# Nanobody design against a Spartinivicinus DUF2845 domain-containing protein

Target sequence: MSAAGSKIIFIVMILFSIESYAMRCGSKLVLEGYSKSKVLKLCGKPQSKHTYSEKIIEKQENGTRKVFHTEKEVWLYKGVGGRKPREVIFDGDKVNAIKVAN

Starting nanobody, numbered sequentially along the chain: QVQLVESGGGLVQAGDSLRLSCAASGRTDDLAIMGWFRQAPGKERERVASIYLVTGRTDYADSVKGRFTISRDNAKRTLYLQMNTLKPEDTAVYYCAALSEDRRLYWGQGTQVTVSS

Here is the predicted structure of the unmutated complex.
């Protein structure tokens, strides 16, 4: 039958090699590609939100460089039960990446 | 509940190809990841390939990269593993697995793949 929640979560995440790419919200998992509304439904409100500008440098065929800026929205979720905080990075409405904060 | 049933296993020669199928039934709407695992006699079960159901991103064990391809048909709720250039080392029972958003893990009964030299 099922074991305690932490042990089950640990085994599952190791088996699928998703420890660095997923966020746990209670009994739920949040993964790449999820919408903002789905993340809110599964995890509730983040502790904070911020945006940052990402500098992109494209080398052109003629050897010159073009510089572009793109903005990413980031939601911070503090961990529960000793888990490290997670940053959920959105590209538009969709989870682009999930990173351990700090 | 989710039920997973594998098929397509058998005995083949080294260098041959096989395609495994995994039919999923039941409450499949909130599955998040599916994958193929294998277990050879005396060894622990290991991940072979996985696919994220929302994005379609795939991931492979190093030992099968370039030889195996995971895919699925959403309409038929079927997961596939195309296994090319099979080696005796690929001999194992192959299991389909699915992980739900609720972190429930489901396994099929397994299908035997035997690759003779």
């Amino acid at each position: 039958m099922s074991a305690a929640g932490s042990k089950i979560i640990f085994i599952v995440m190791i088996l699928f090699s998703i420890e660095s790419y997923a966020m746990r919200c209670g009994s739920k998992l949040v993964l790449e590609g999820y919408s903002k509304s789905k993340v809110l439904k599964l995890c509730g409100k983040p502790q904070s939100k911020h945006t940052y500008s990402e500098k992109i440098i494209e080398k052109q065929e003629n050897g010159t460089r073009k510089v572009f800026h793109t903005e990413k929205e980031v939601w911070l979720y503090k961990g529960v039960g000793g888990r490290k905080p997670r940053e959920v990075i959105f590209d538009g409405d969709k989870v682009n990446a999930i990173k351990v904060a700090n | 509940q989710v039920q997973l049933v594998e098929s397509g296993g058998g005995l083949v020669q080294a260098g041959d190809s096989l395609r495994l199928s995994c039919a999923a039934s039941g409450r499949t709407d909130d599955l998040a990841i599916m994958g193929w695992f294998r277990q050879a006699p005396g060894k622990e079960r290991e991940r072979v390939a996985s696919i994220y159901l929302v994005t379609g991103r795939t991931d492979y064990a190093d030992s099968v990269k370039g030889r195996f391809t995971i895919s699925r048909d959403n309409a038929k709720r079927t997961l596939y593993l195309q296994m090319n250039t099979l080696k005796p080392e690929d001999t194992a029972v192959y299991y389909c697995a699915a992980l739900s958003e609720d972190r429930r893990l489901y396994w099929g009964q397994g299908t035997q793949v035997t690759v003779s030299s």

All structures and outcomes here are computed, with no affinity measurements behind them.

## CDR2 and CDR3 against the target's charged residues

Step 1 makes R57K+E101V in the starting nanobody. R57 in CDR2 forms a salt bridge with target E32, while E101 in CDR3 pairs with target K38 and hydrogen-bonds to target Y34 and the L29 backbone. Predicted affinity is far lower, and the starting design remains the current lead. No reliable complex emerges, plausibly because valine can make neither side-chain bond, though R57K may contribute.

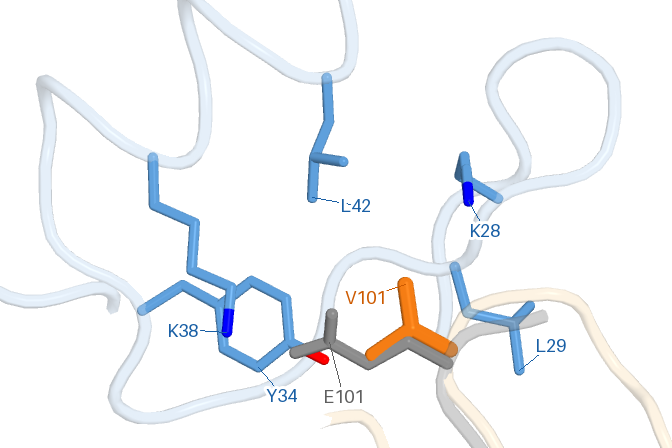
E101V beside target K28, L29, Y34, K38 and L42, with the old side chain gray, the new one orange and target residues blue. In every panel, a dashed line is a polar contact in that particular model; the text goes by what most predictions agree on, which may be fewer bonds.

Step 2 tries Y52E+L105K. Y52 in CDR2 rests against target L31 and E32, and L105 in CDR3 against target V12 and F16. The calculation strongly disfavors the pair and finds no dependable binding arrangement. Both charges look misplaced: an acid beside an acid, and a lysine against nonpolar side chains.

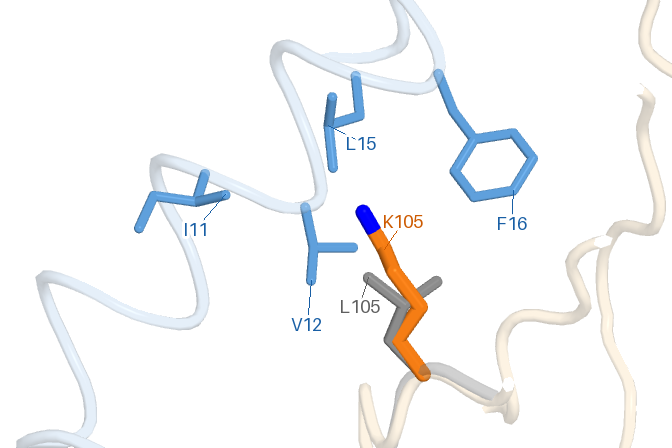
L105K, overlaid on the earlier design's pose, with target I11, V12, L15 and F16.

Step 3 combines Y52R+T55I+E101D. Y52 and E101 have the contacts described above, and T55 in CDR2 hydrogen-bonds to target E32. The variant comes out ahead in the prediction and becomes the current lead. R52 forms a salt bridge with target E32 and touches Y21, I55 meets E32 without a hydrogen bond, and D101 preserves the glutamate's interactions. Binder R57 stops packing against target E32, and D102 loses target K28. The new charge pair may explain the gain, but no mutation is isolated.

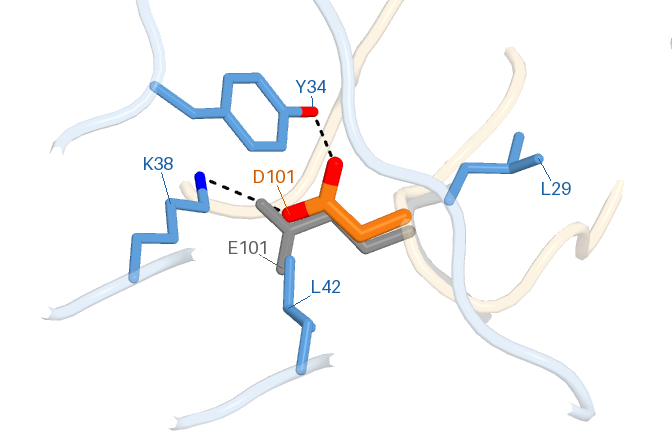
E101D with target L29, Y34, K38 and L42.

## CDR3 and the target helix around V12 and F16

Step 4 introduces V54I+R103F. V54 in CDR2 lies against target G33 and Y34. R103 in CDR3 touches target S27 and L29, hydrogen-bonds to the G26 backbone and sits near R24. The pair is predicted to be advantageous and is carried forward. I54 keeps the same partners, while F103 spreads across target I9, M13, R24, S27, K28 and L29, and binder S50 loses target F16. Broader packing and relief of repulsion between arginines are likely reasons, though V54I may also help.

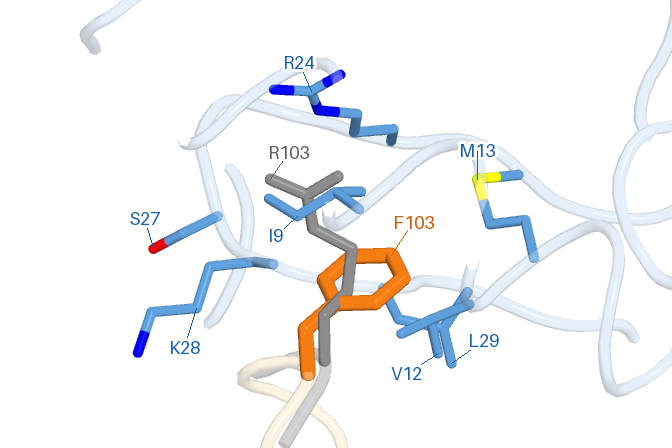
R103F among target I9, V12, M13, R24, S27, K28 and L29.

Step 5, D29S+R104E, changes a CDR1 and a CDR3 residue that make no lasting contact with the target. It is predicted to be tolerated, with no clear gain, and is not kept. Neither new residue engages the target, which probably explains why even a charge reversal matters little. Binder D102 regains its salt bridge with target K28.

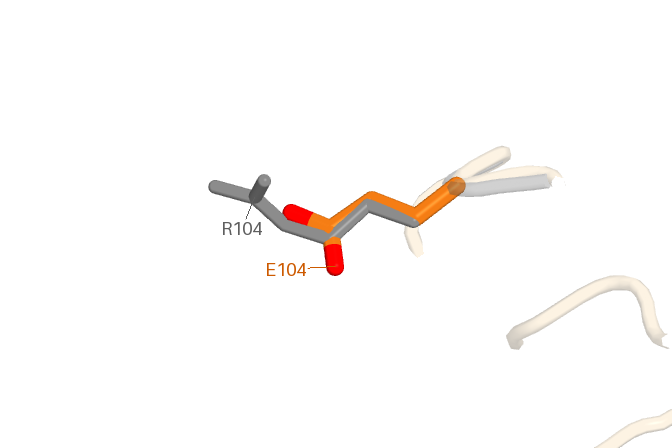
R104E, with no target residue near enough to draw.

Step 6 makes I54R+L99E+F103G. I54 touches target G33 and Y34, L99 in CDR3 touches V12 and F16, and F103 covers its broad patch. This variant falls far behind in the prediction, with no convincing complex. Removing the ring and pushing an acid against the helix probably undo the hydrophobic packing.

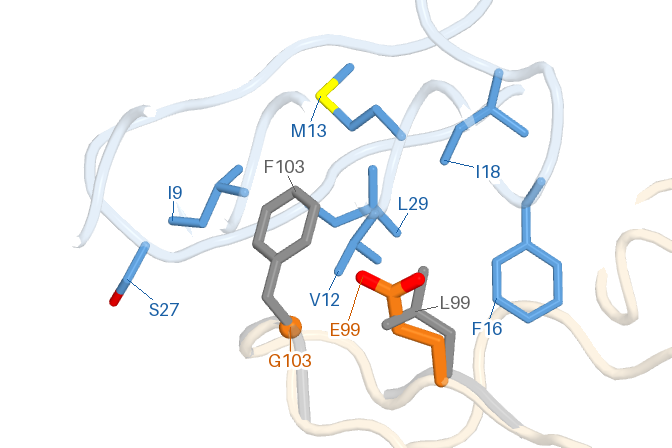
F103G and L99E, overlaid on the earlier design's pose, with target I9, V12, M13, F16, I18, S27 and L29.

Step 7 tests D29S+L105V. D29 has no stable partner, and in the current lead L105 touches target F16. Predicted affinity is essentially unchanged, so the lead stays. V105 reaches target V12 as well as F16, L99 gains target L29, and D101 loses target L42. A smaller nonpolar residue seems sufficient here.

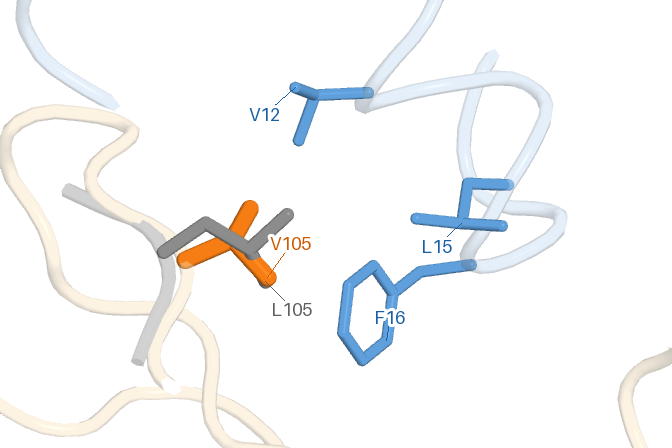
L105V with target V12, L15 and F16.

## CDR contacts with target F16, L31 and E32

Step 8 is I55F+L105I, at positions touching target E32 and F16 respectively. It is predicted to be very damaging. F55 reaches target N96 in addition to E32, while I105 exchanges F16 for V12. Binder I33 loses target L31, I54 loses Y34, and D101 loses its backbone bond to L29. These scattered losses suggest that the nanobody shifts, and either mutation could be responsible.

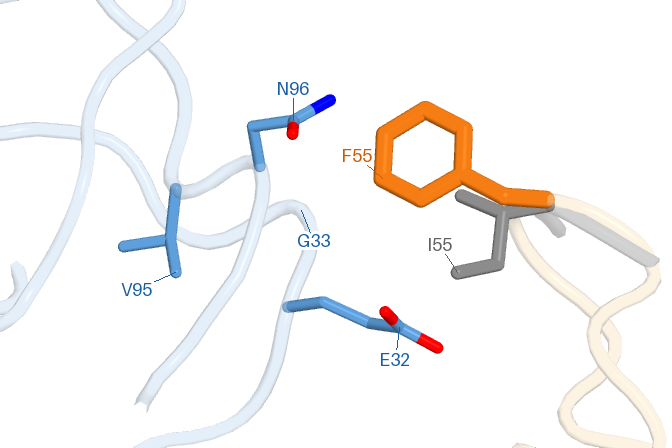
I55F, with the old binder overlaid on the new pose, beside target E32, G33, V95 and N96.

Step 9 applies I33V+L99S+L105W. I33 in CDR1 contacts target F16, I18 and L31, and both leucines also touch F16. Predicted affinity is much lower, and the binder has no well-defined placement. Shrinking two side chains around target F16 while enlarging another probably spoils the fit.

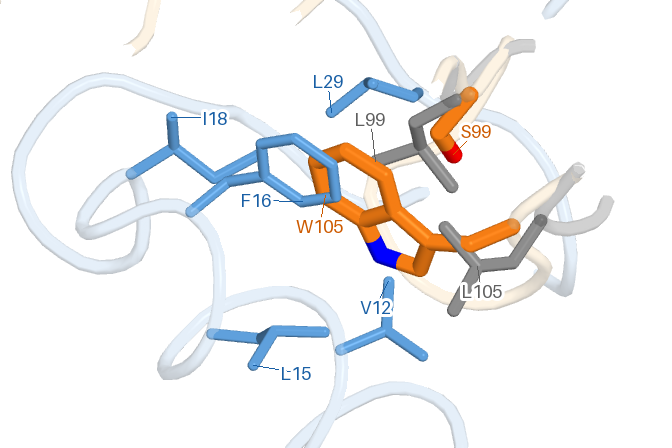
L105W and L99S, overlaid on the earlier design's pose, with target V12, L15, F16, I18 and L29.

Step 10 brings in A32D+R52H+I55Y. A32 in CDR1 grazes target L29, L31 and Y34, R52 now lies against target Y21 and L31, and I55 against E32. The combination is heavily disfavored by the calculation. With no trustworthy structure the cause is uncertain, but an acid beside leucines and a bulky ring at position 55 are both candidates.

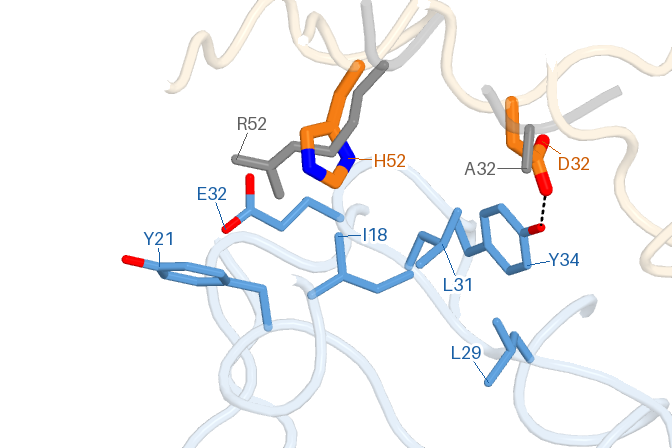
A32D and R52H with target I18, Y21, L29, L31, E32 and Y34.

Step 11, I55G+L105Q, again changes the residues touching target E32 and F16. It comes out far behind in the prediction. G55 has no lasting contact, and Q105 meets target V12 instead of F16. New contacts from I54 to target K38 and A97 to F16 apparently cannot make up for the loss of two nonpolar side chains.

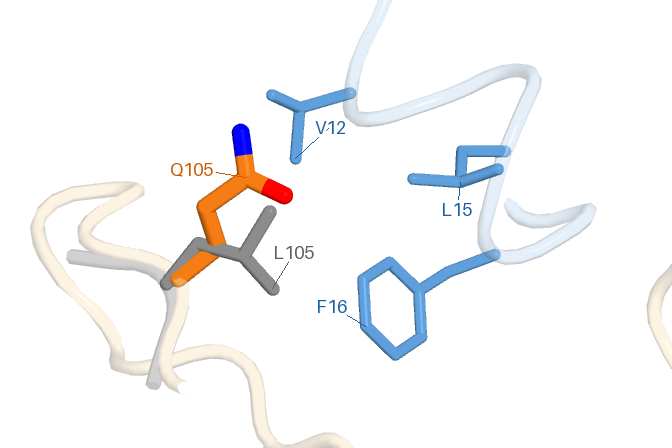
L105Q with target V12, L15 and F16.

## Target K28, Y34 and K38 and the adjoining hydrophobic surface

Step 12 makes D101N+D102T+L105Q. D101 bonds with target L29, Y34 and K38 and touches L42. D102 in CDR3 only brushes target S27 and K28, and L105 contacts F16. The set is predicted to be severely damaging. N101 retains just the backbone bond, T102 touches target K28, Q105 moves to target F10, and binder I33 loses F16 and L31. Losing the charge at position 101 and adding polarity at 105 probably both cost.

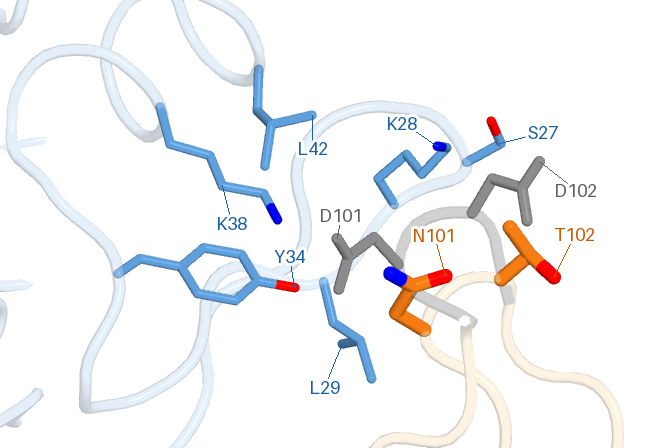
D101N and D102T with target S27, K28, L29, Y34, K38 and L42.

Step 13 tries I55N+D102E, where I55 rests on target E32 and D102 skims S27 and K28. Predicted affinity is lower. E102 gains a salt bridge with target K28, but N55 hardly reaches E32. As step 5 also suggests, that bridge seems to be worth little, and the isoleucine's packing may matter more.

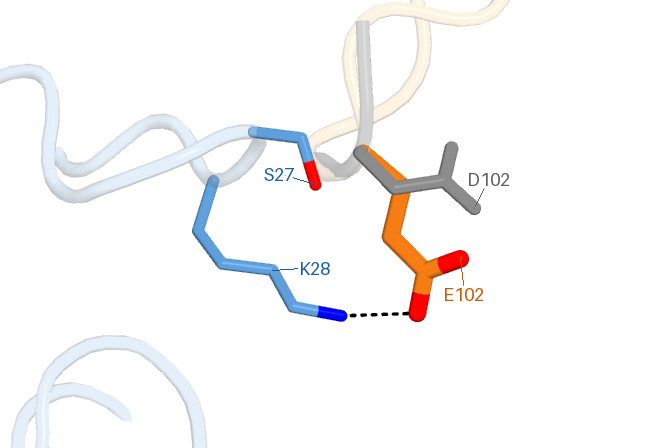
D102E with target S27 and K28.

Step 14 changes CDR1 with I33Y+M34W. I33 sits against target F16, I18 and L31, while M34 makes only glancing contact with F16. The calculation strongly disfavors this variant. Y33 keeps the same partners and W34 has none, but D101 abandons target Y34 and K38 for K28. The extra bulk may displace CDR3.

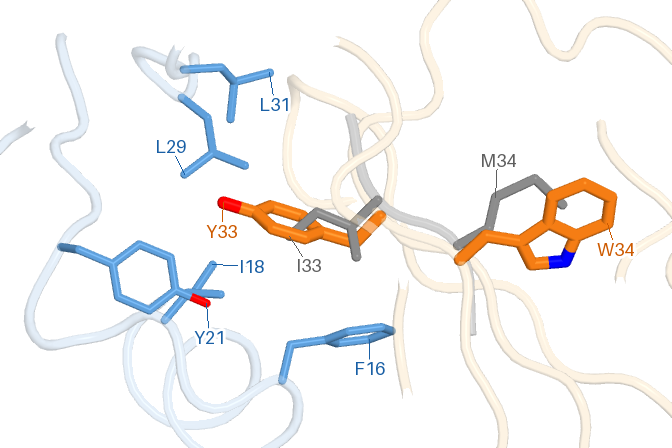
I33Y and M34W with target F16, I18, Y21, L29 and L31.

Step 15 is I54W+D101Y. Both original residues touch target Y34, and D101 also hydrogen-bonds to it and pairs with K38. The prediction puts the variant well behind the current lead, by a large margin. W54 retains only target G33. Y101 keeps the backbone bond and packing on Y34, but loses the side-chain hydrogen bond and salt bridge, for which a ring appears a poor substitute.

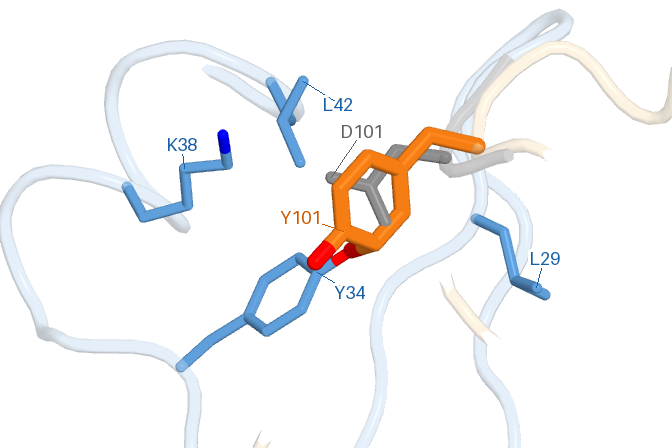
D101Y with target L29, Y34, K38 and L42.

Step 16 combines R57K+L105V. R57 lightly contacts target Y21, and L105 lies on F16. The pair is favored by the calculation and becomes the current lead. K57 has no persistent contact, V105 touches target V12 and F16, and L99 gains target L29. The same gains accompany the neutral result in step 7, so they do not fully explain this one, and L105V cannot take the credit alone.

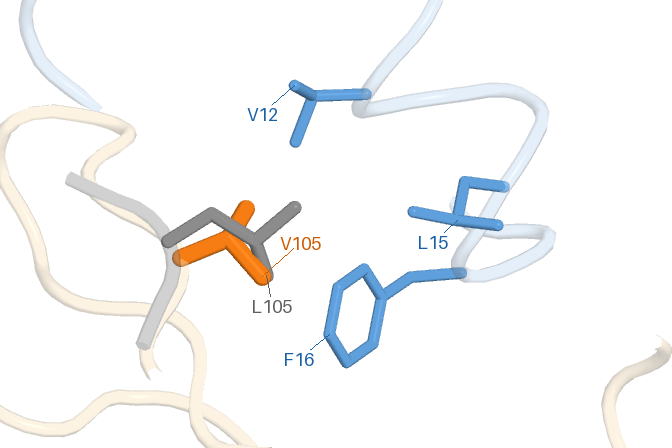
L105V beside target V12, L15 and F16.

## The interface as a whole

The best design overall carries Y52R+V54I+T55I+R57K+E101D+R103F+L105V, from steps 3, 4 and 16. It comes out far ahead of the starting nanobody in the prediction, with a confidently modelled interface.

Final sequence: QVQLVESGGGLVQAGDSLRLSCAASGRTDDLAIMGWFRQAPGKERERVASIRLIIGKTDYADSVKGRFTISRDNAKRTLYLQMNTLKPEDTAVYYCAALSDDFRVYWGQGTQVTVSS

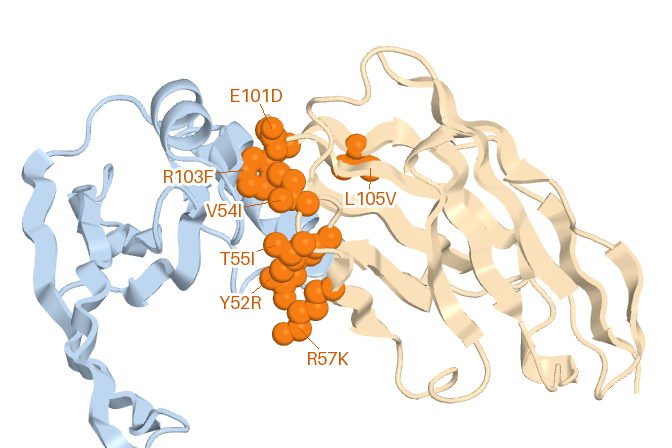
The final complex, with the target pale blue, the binder pale orange and side chains that differ from the start as orange spheres.

The predictions favor a closely fitted, mostly nonpolar surface around target F16. Binder I33, A97, L99 and V105 surround it together with framework F37 and R47, while W107 touches target L15. Valine or leucine suits position 105, and phenylalanine at 103 links the target's helix to its K28–L29 strand.

At the polar edge, they favor an acid at binder position 101, aspartate in the best design, that engages target Y34 and K38 while its backbone bonds to L29. In CDR2, the preferred combination is arginine at 52 near target E32, with isoleucines at 54 and 55. Binder positions 29 and 104 appear permissive, and a salt bridge to target K28 brings no evident benefit.

The calculations argue against polar or charged residues at binder positions 99 and 105, removing the acid at 101 or the ring at 103, small or polar replacements for I55, and large aromatics at 33, 34, 54, 55 or 105. Each warning comes from combined mutations, so the part played by any single position remains an inference.